# Tuning a minibinder against a TfoX N-terminal domain-containing protein

The target is a bacterial TfoX N-terminal domain-containing protein. Its binding site consists mainly of strands and neighboring loops, with hydrophobic and charged residues in both.

Target sequence: MAYDEGLEVRIEEALAGREVTKKQMFGGLCFLDRGNMLCGIVKDGRLMLRVGKEAYESVLARPQVVKMDFTGKPMTGLVYIEPAGFEEDRDLKAWLELGLAFTGSLPDK

Starting binder, 63 residues in three helices: DLPPLTPLQEKFLKELVKKYGEKNKALIERGIRKIAKFNPKGMSEDELGAYLAMFLIAYFKNQ

A model of the two together, with the target as the first chain:
Amino acid sequence: MAYDEGLEVRIEEALAGREVTKKQMFGGLCFLDRGNMLCGIVKDGRLMLRVGKEAYESVLARPQVVKMDFTGKPMTGLVYIEPAGFEEDRDLKAWLELGLAFTGSLPDK
Amino acid sequence: DLPPLTPLQEKFLKELVKKYGEKNKALIERGIRKIAKFNPKGMSEDELGAYLAMFLIAYFKNQ
Repeated sequence: MAYDEGLEVRIEEALAGREVTKKQMFGGLCFLDRGNMLCGIVKDGRLMLRVGKEAYESVLARPQVVKMDFTGKPMTGLVYIEPAGFEEDRDLKAWLELGLAFTGSLPDK
Repeated sequence: DLPPLTPLQEKFLKELVKKYGEKNKALIERGIRKIAKFNPKGMSEDELGAYLAMFLIAYFKNQ
């Protein structure tokens, strides 16, 4: 089955008014800020968030944040946030704003 | 019929095939090529890695 559609709607609402696009592959959905990958969702309800290398270690220390291990190594600059970390829409928006602080430093794509 | 992979794409293909096995090579290559179209002007190593991590985790989790 595809990604968590309820979470998709929550993300769309939190990002309303921004230049955001979506890409879908392999049952996952990625949101792009001005063409730069911001976050992604799959069916399990976790939020994958791109925070960048400078913020990575401090974000990993926060509750409900999980390291991504992709090729036997951590994916520096990418984290998962467990659903408990954004049950409230204000917390989801705060996470997304942290990711937007990173993507906002990147050129338009 | 498909264009040759770029050196960056070949690097990730080799790494991912080593991790996930030769049986997944065609799938991984198709994923890399589809992701490359997300930014037709070109893609940094960090961007390509991020997309591959996100989408391949979804794939392997649903196996």

Each round mutates the parent, meaning the best design so far. All structures and binding effects here are computed, and only experiments could confirm them.

## Round 1: F38Y, E47H, Y59F

Binder F38, in helix 2, rests against target K23. In helix 3, E47 forms a salt bridge with target K109, and Y59 contacts target F26. Together, these mutations likely disfavor complex formation strongly. No reliable bound structure emerges, so losing the salt bridge is only one possible cause.

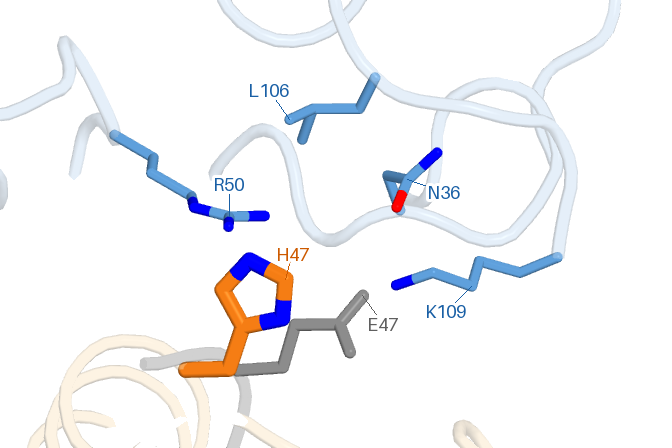
E47H, with the old side chain in gray, the new one in orange, and target N36, R50, L106 and K109 in blue. In every panel, a dashed line is a polar contact in that particular model; some don't hold up in repeat predictions, and the text doesn't count them.

## Round 2: A53Y

Binder A53, in helix 3, touches target M75. According to the prediction, A53Y makes the binder no better or worse at holding the target, so the parent stays. The tyrosine adds contacts with target M68, D69 and F70 and hydrogen-bonds to the backbone of F70 and K73. Binder L52 loses contact with F70, perhaps offsetting these gains.

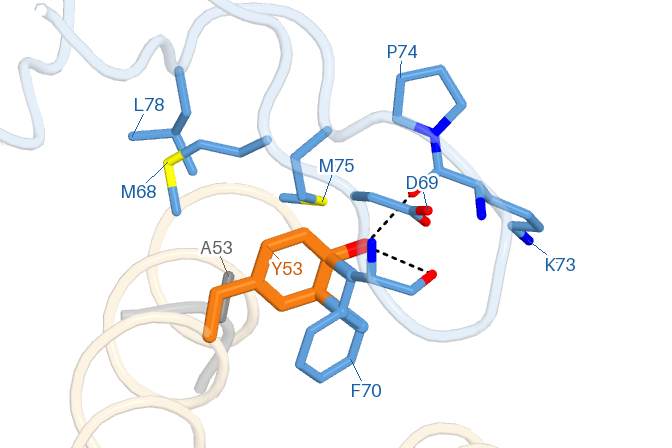
A53Y beside target M68, D69, F70, K73 and M75.

## Round 3: K19R, Y20R, L52K

In helix 1, K19 contacts target T71 and Y20 has no steady partner, while L52 in helix 3 meets target F70. In this variant, the predicted bond with the target is far weaker than in the parent. Its placement is uncertain, but a charged lysine plausibly suits the F70 ring less than leucine does.

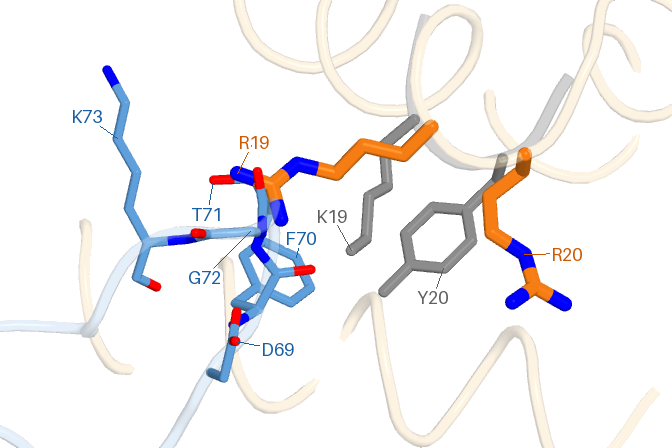
K19R and Y20R, overlaid on the parent's pose, near target D69 through K73.

## Round 4: K34F

Binder K34, in helix 2, lies against target M25. The K34F variant is predicted to be a weaker binder than the parent. With no dependable pose, contacts cannot explain why.

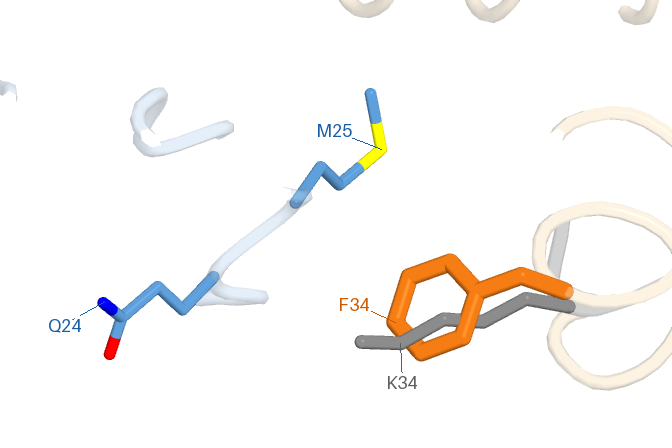
K34F near target Q24 and M25.

## Round 5: G31N

Binder G31, in helix 2, grazes target M25 and F26. If the binder takes on G31N, its engagement with the target will likely be impaired. The asparagine only brushes F26, and M25 trades contact with binder K34 for F38. A polar amide may be a poor match for these hydrophobic neighbors.

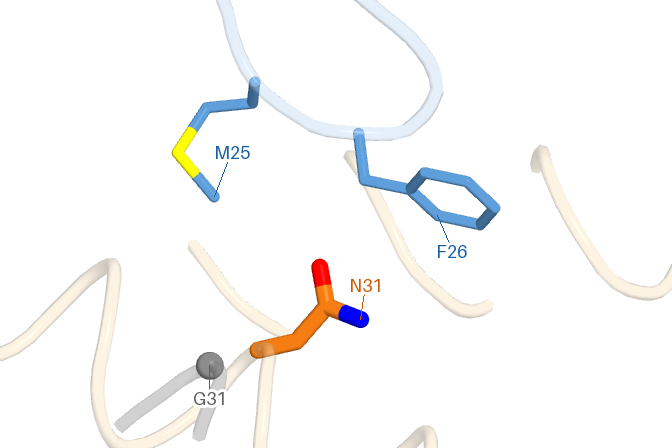
G31N beside target M25 and F26.

## Round 6: D46E, M54F, K61D

In helix 3, D46 pairs with target K53, and M54 nestles against target C30, M37, G40 and M48. Binder loop residue K61 sits near the like-charged target R46. This combination likely disfavors complex formation.

The new F54 spreads across the target's strands, but E46 loses the salt bridge and D61 meets another like charge, target D44. These costs may outweigh any packing gain.

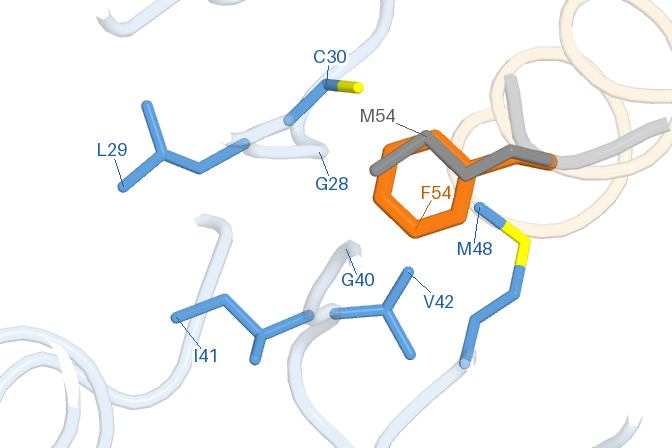
M54F among target L29, C30, I41, V42 and M48.

## Round 7: K34E, M54F, F55P, Y59F

Binder K34 touches target M25, M54 lies on the strands, F55 contacts target Q24, M25, G28 and C30, and Y59 meets target F26. According to the prediction, these mutations make the binder far worse at holding the target. No trustworthy pose results. Proline is a reasonable suspect, since it lacks the backbone NH needed within helix 3, but its effect is not isolated.

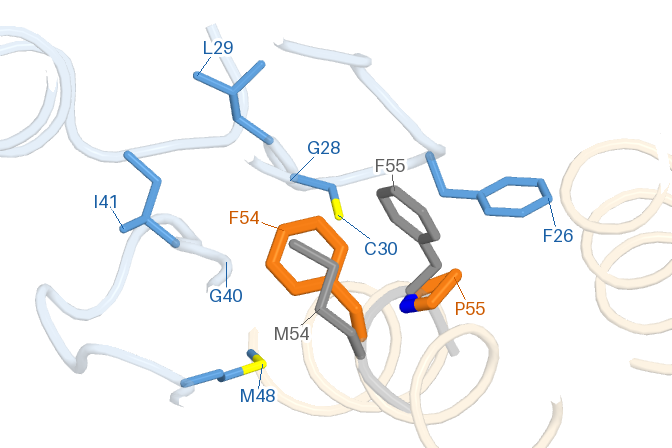
M54F and F55P near target F26, G28, C30 and M48.

## Round 8: M43D

Binder M43, in the loop before helix 3, makes no lasting target contact. In the M43D variant, the computed bond with the target is stronger than in the parent, and it becomes the new parent.

The aspartate forms a salt bridge with target K109, probably turning an idle position into an anchor. The binder also shifts: F12 reaches target T71 and M75, and K19 hydrogen-bonds to the backbone of target F70. Meanwhile, binder L27, K34 and D46 release target F26, M25 and K53, respectively.

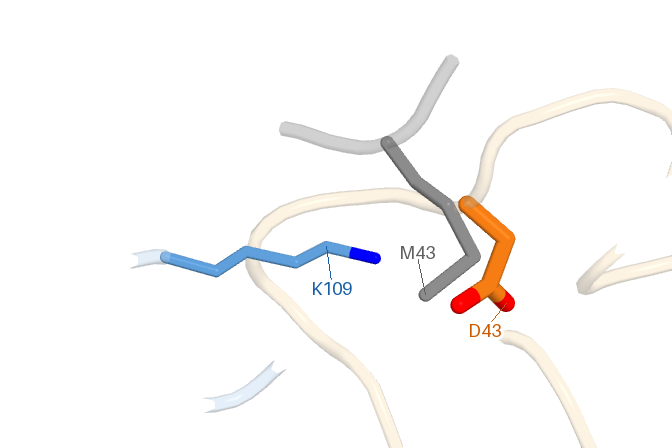
M43D with target K109.

## Round 9: L16I, E45D, I57Y

L16 in helix 1 contacts target F70. In helix 3, E45 skims target M75, and I57 rests on target V42, D44 and Y80. This variant is expected to be a weaker binder than the parent.

Y57 now faces target M68, D69, F70 and Y80, the pose moves, and binder F12 loses its hold on target F70, T71 and M75. The larger ring may force this rearrangement.

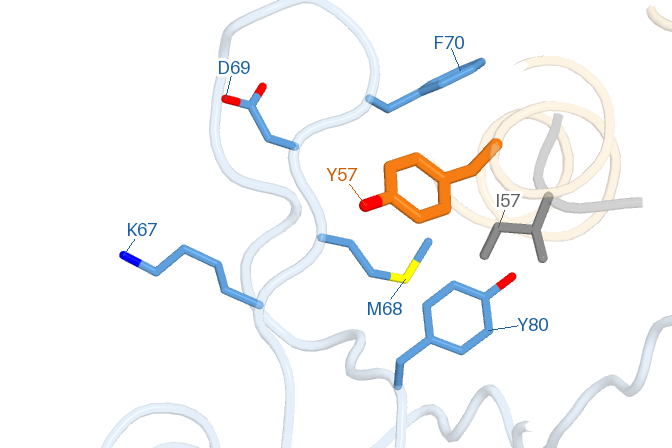
I57Y, with the parent overlaid on the new pose, near target M68, D69, F70 and Y80.

## Round 10: Y20L, G42W, A50Q, A53Y

Binder Y20 grazes target F70, and the loop backbone at G42 hydrogen-bonds to target K109. In helix 3, A50 meets target M37 and L78, and A53 meets F70. If the binder takes on these mutations, its engagement will likely be severely impaired. The complex cannot be modelled reliably, though enlarging three small interface residues could cause crowding.

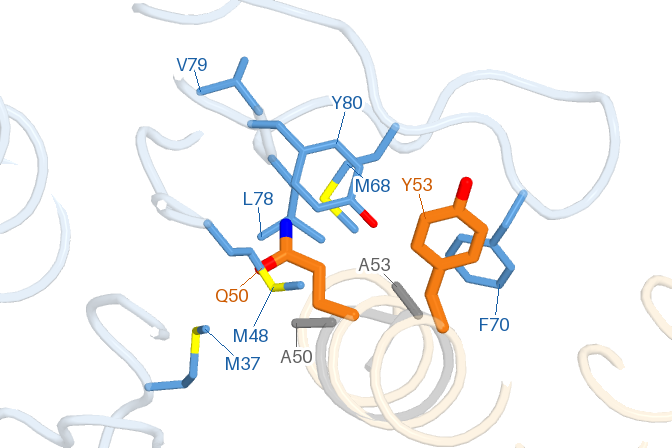
A53Y and A50Q, overlaid on the parent's pose, near target M37, M48, F70 and L78.

## Round 11: V17T, G31A, F38E

V17 in helix 1 has no steady target partner, and G31 brushes target F26. F38 touches target M25 and hydrogen-bonds through its backbone to target K23. These mutations likely favor complex formation, and all are carried forward.

A31 now presses on F26, E38 preserves the old contacts, T17 remains unengaged, and binder A50 gains target M48. Alanine's small, helix-favoring methyl may suit F26 better than asparagine does, and glutamate may complement K23, but neither can be credited alone.

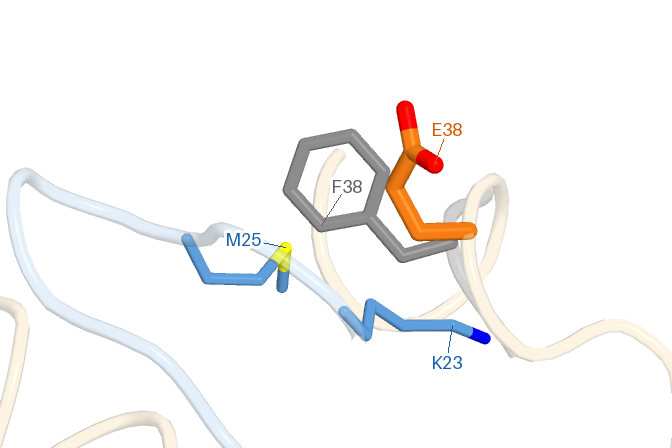
F38E beside target K23 and M25.

## Round 12: Y20I, D46I, M54Y

Binder Y20 skims target F70, D46 bridges to target R50 and touches L78, and M54 covers target F26, G28, C30, G40 and V42. According to the prediction, this set makes the binder much worse at holding the target.

Y54 hydrogen-bonds to the backbone of target L29 and I41, but I20 is disengaged and I46 cannot form the salt bridge. The binder's loop also loses hydrogen bonds to target K109 and R50. Disrupting this polar network probably contributes.

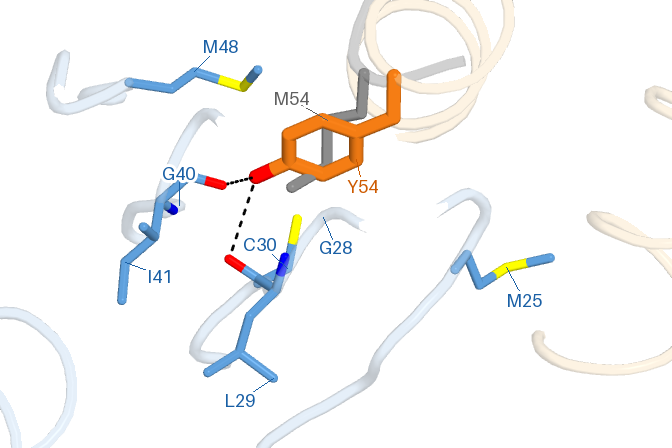
M54Y among target G28, L29, I41 and M48.

## Round 13: F55Y

Binder F55 leans on target F26. In the F55Y variant, the modelled bond with the target is far weaker than in the parent. The tyrosine still meets F26, but binder A31 and K34 lose it, and F12 loses target F70. The added hydroxyl may be hard to accommodate in this hydrophobic cluster.

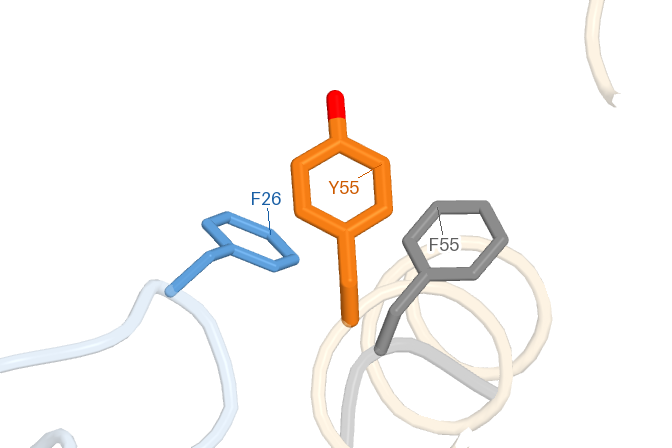
F55Y with target F26.

## Round 14: K19R

Binder K19 lies along target F70 and T71, hydrogen-bonding to the F70 backbone. The K19R variant is about the same as the parent in predicted binding, and is not kept. Arginine reproduces these contacts, suggesting that either long, positive side chain serves.

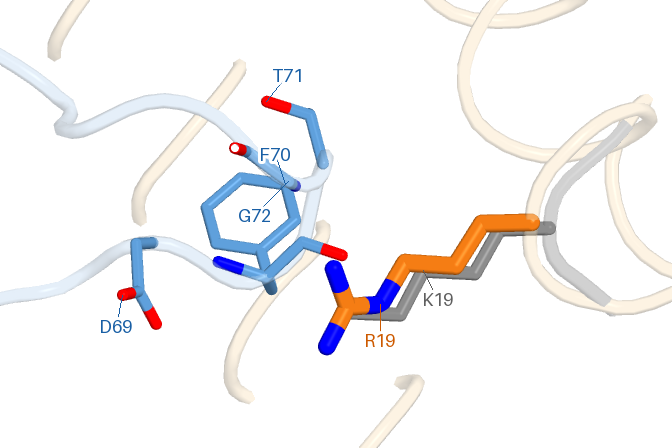
K19R beside target D69, F70, T71 and G72.

## Round 15: K19R, G42A, A50G, L56A

Binder K19 holds target F70 and T71, and G42 hydrogen-bonds to target K109. A50 contacts target M37, M48 and L78, while L56 in helix 3 meets F70. If the binder takes on these mutations, its engagement will likely be enhanced, so this variant becomes the parent.

R19 now hydrogen-bonds to the backbone of target D69, and binder Y20 to that of F70. A42 releases K109, which bonds to binder K41's backbone instead. G50 only grazes its neighbors, and A56 still reaches F70. Since K19R alone changes little, the gain probably needs some of the other mutations, perhaps because smaller side chains let helix 3 settle.

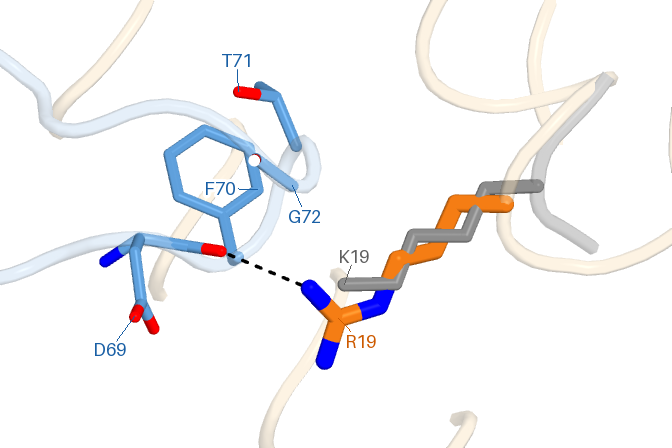
K19R in the combined variant, with target D69 through G72.

## Round 16: N39D, K41N, Y59F

In the binder's loop, N39 lightly touches target K23 and M25, and K41 contacts target K109. Binder Y59 grazes target F26. These mutations likely leave complex formation about unchanged, and the parent stays. D39 settles against K23, N41 keeps only the backbone hydrogen bond to K109, and F59 remains marginal, so small gains and losses may cancel.

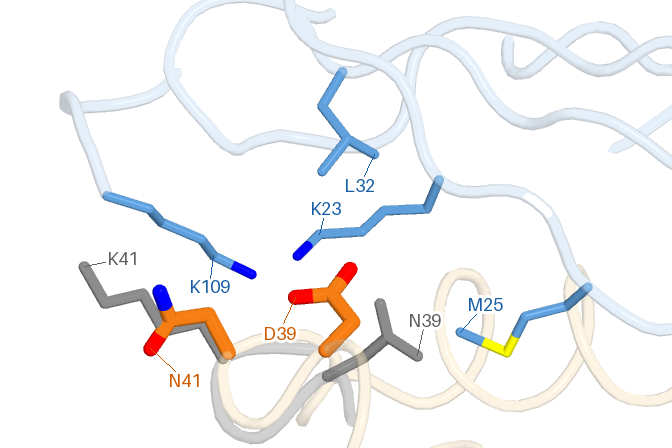
N39D and K41N near target K23, M25, L32 and K109.

## What this target wants from a binder

The best design overall, from round 15: DLPPLTPLQEKFLKELTKRYGEKNKALIERAIRKIAKENPKADSEDELGGYLAMFAIAYFKNQ

It carries V17T, K19R, G31A, F38E, G42A, M43D, A50G and L56A. Its predicted binding is far better than the starting design's, and its interface is confidently modelled.

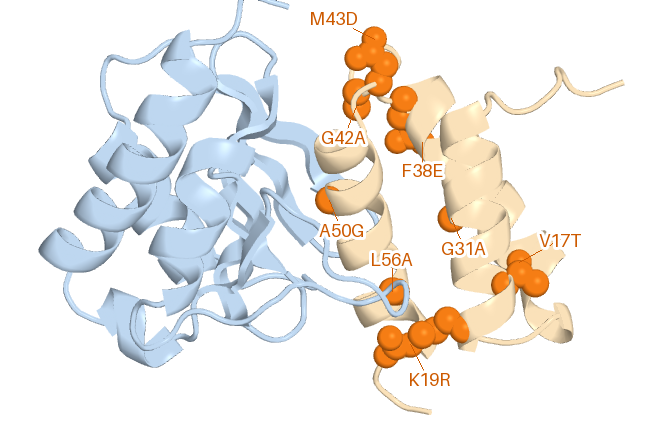
The final complex, with the target in pale blue, the binder in pale orange, and side chains that differ from the start as orange spheres.

The predictions favor hydrophobic side chains around target F26, supplied by binder A31, I35, M54, F55 and A58, with Y51 and I57 on the strands. Target F70 takes binder L16, L52, A53 and A56, while R19 and Y20 hydrogen-bond to its loop's backbone. Acidic residues at binder positions 43, 46 and 47 complement target K109 and R50, and position 50 stays small.

The predictions argue against asparagine at binder position 31, phenylalanine at 34 and tyrosine at 55. More tentatively, because these appear only in combinations, they discourage aromatic rings at 54 or 57, lysine at 52, proline in helix 3, and removing the negative charge at 46 or 47.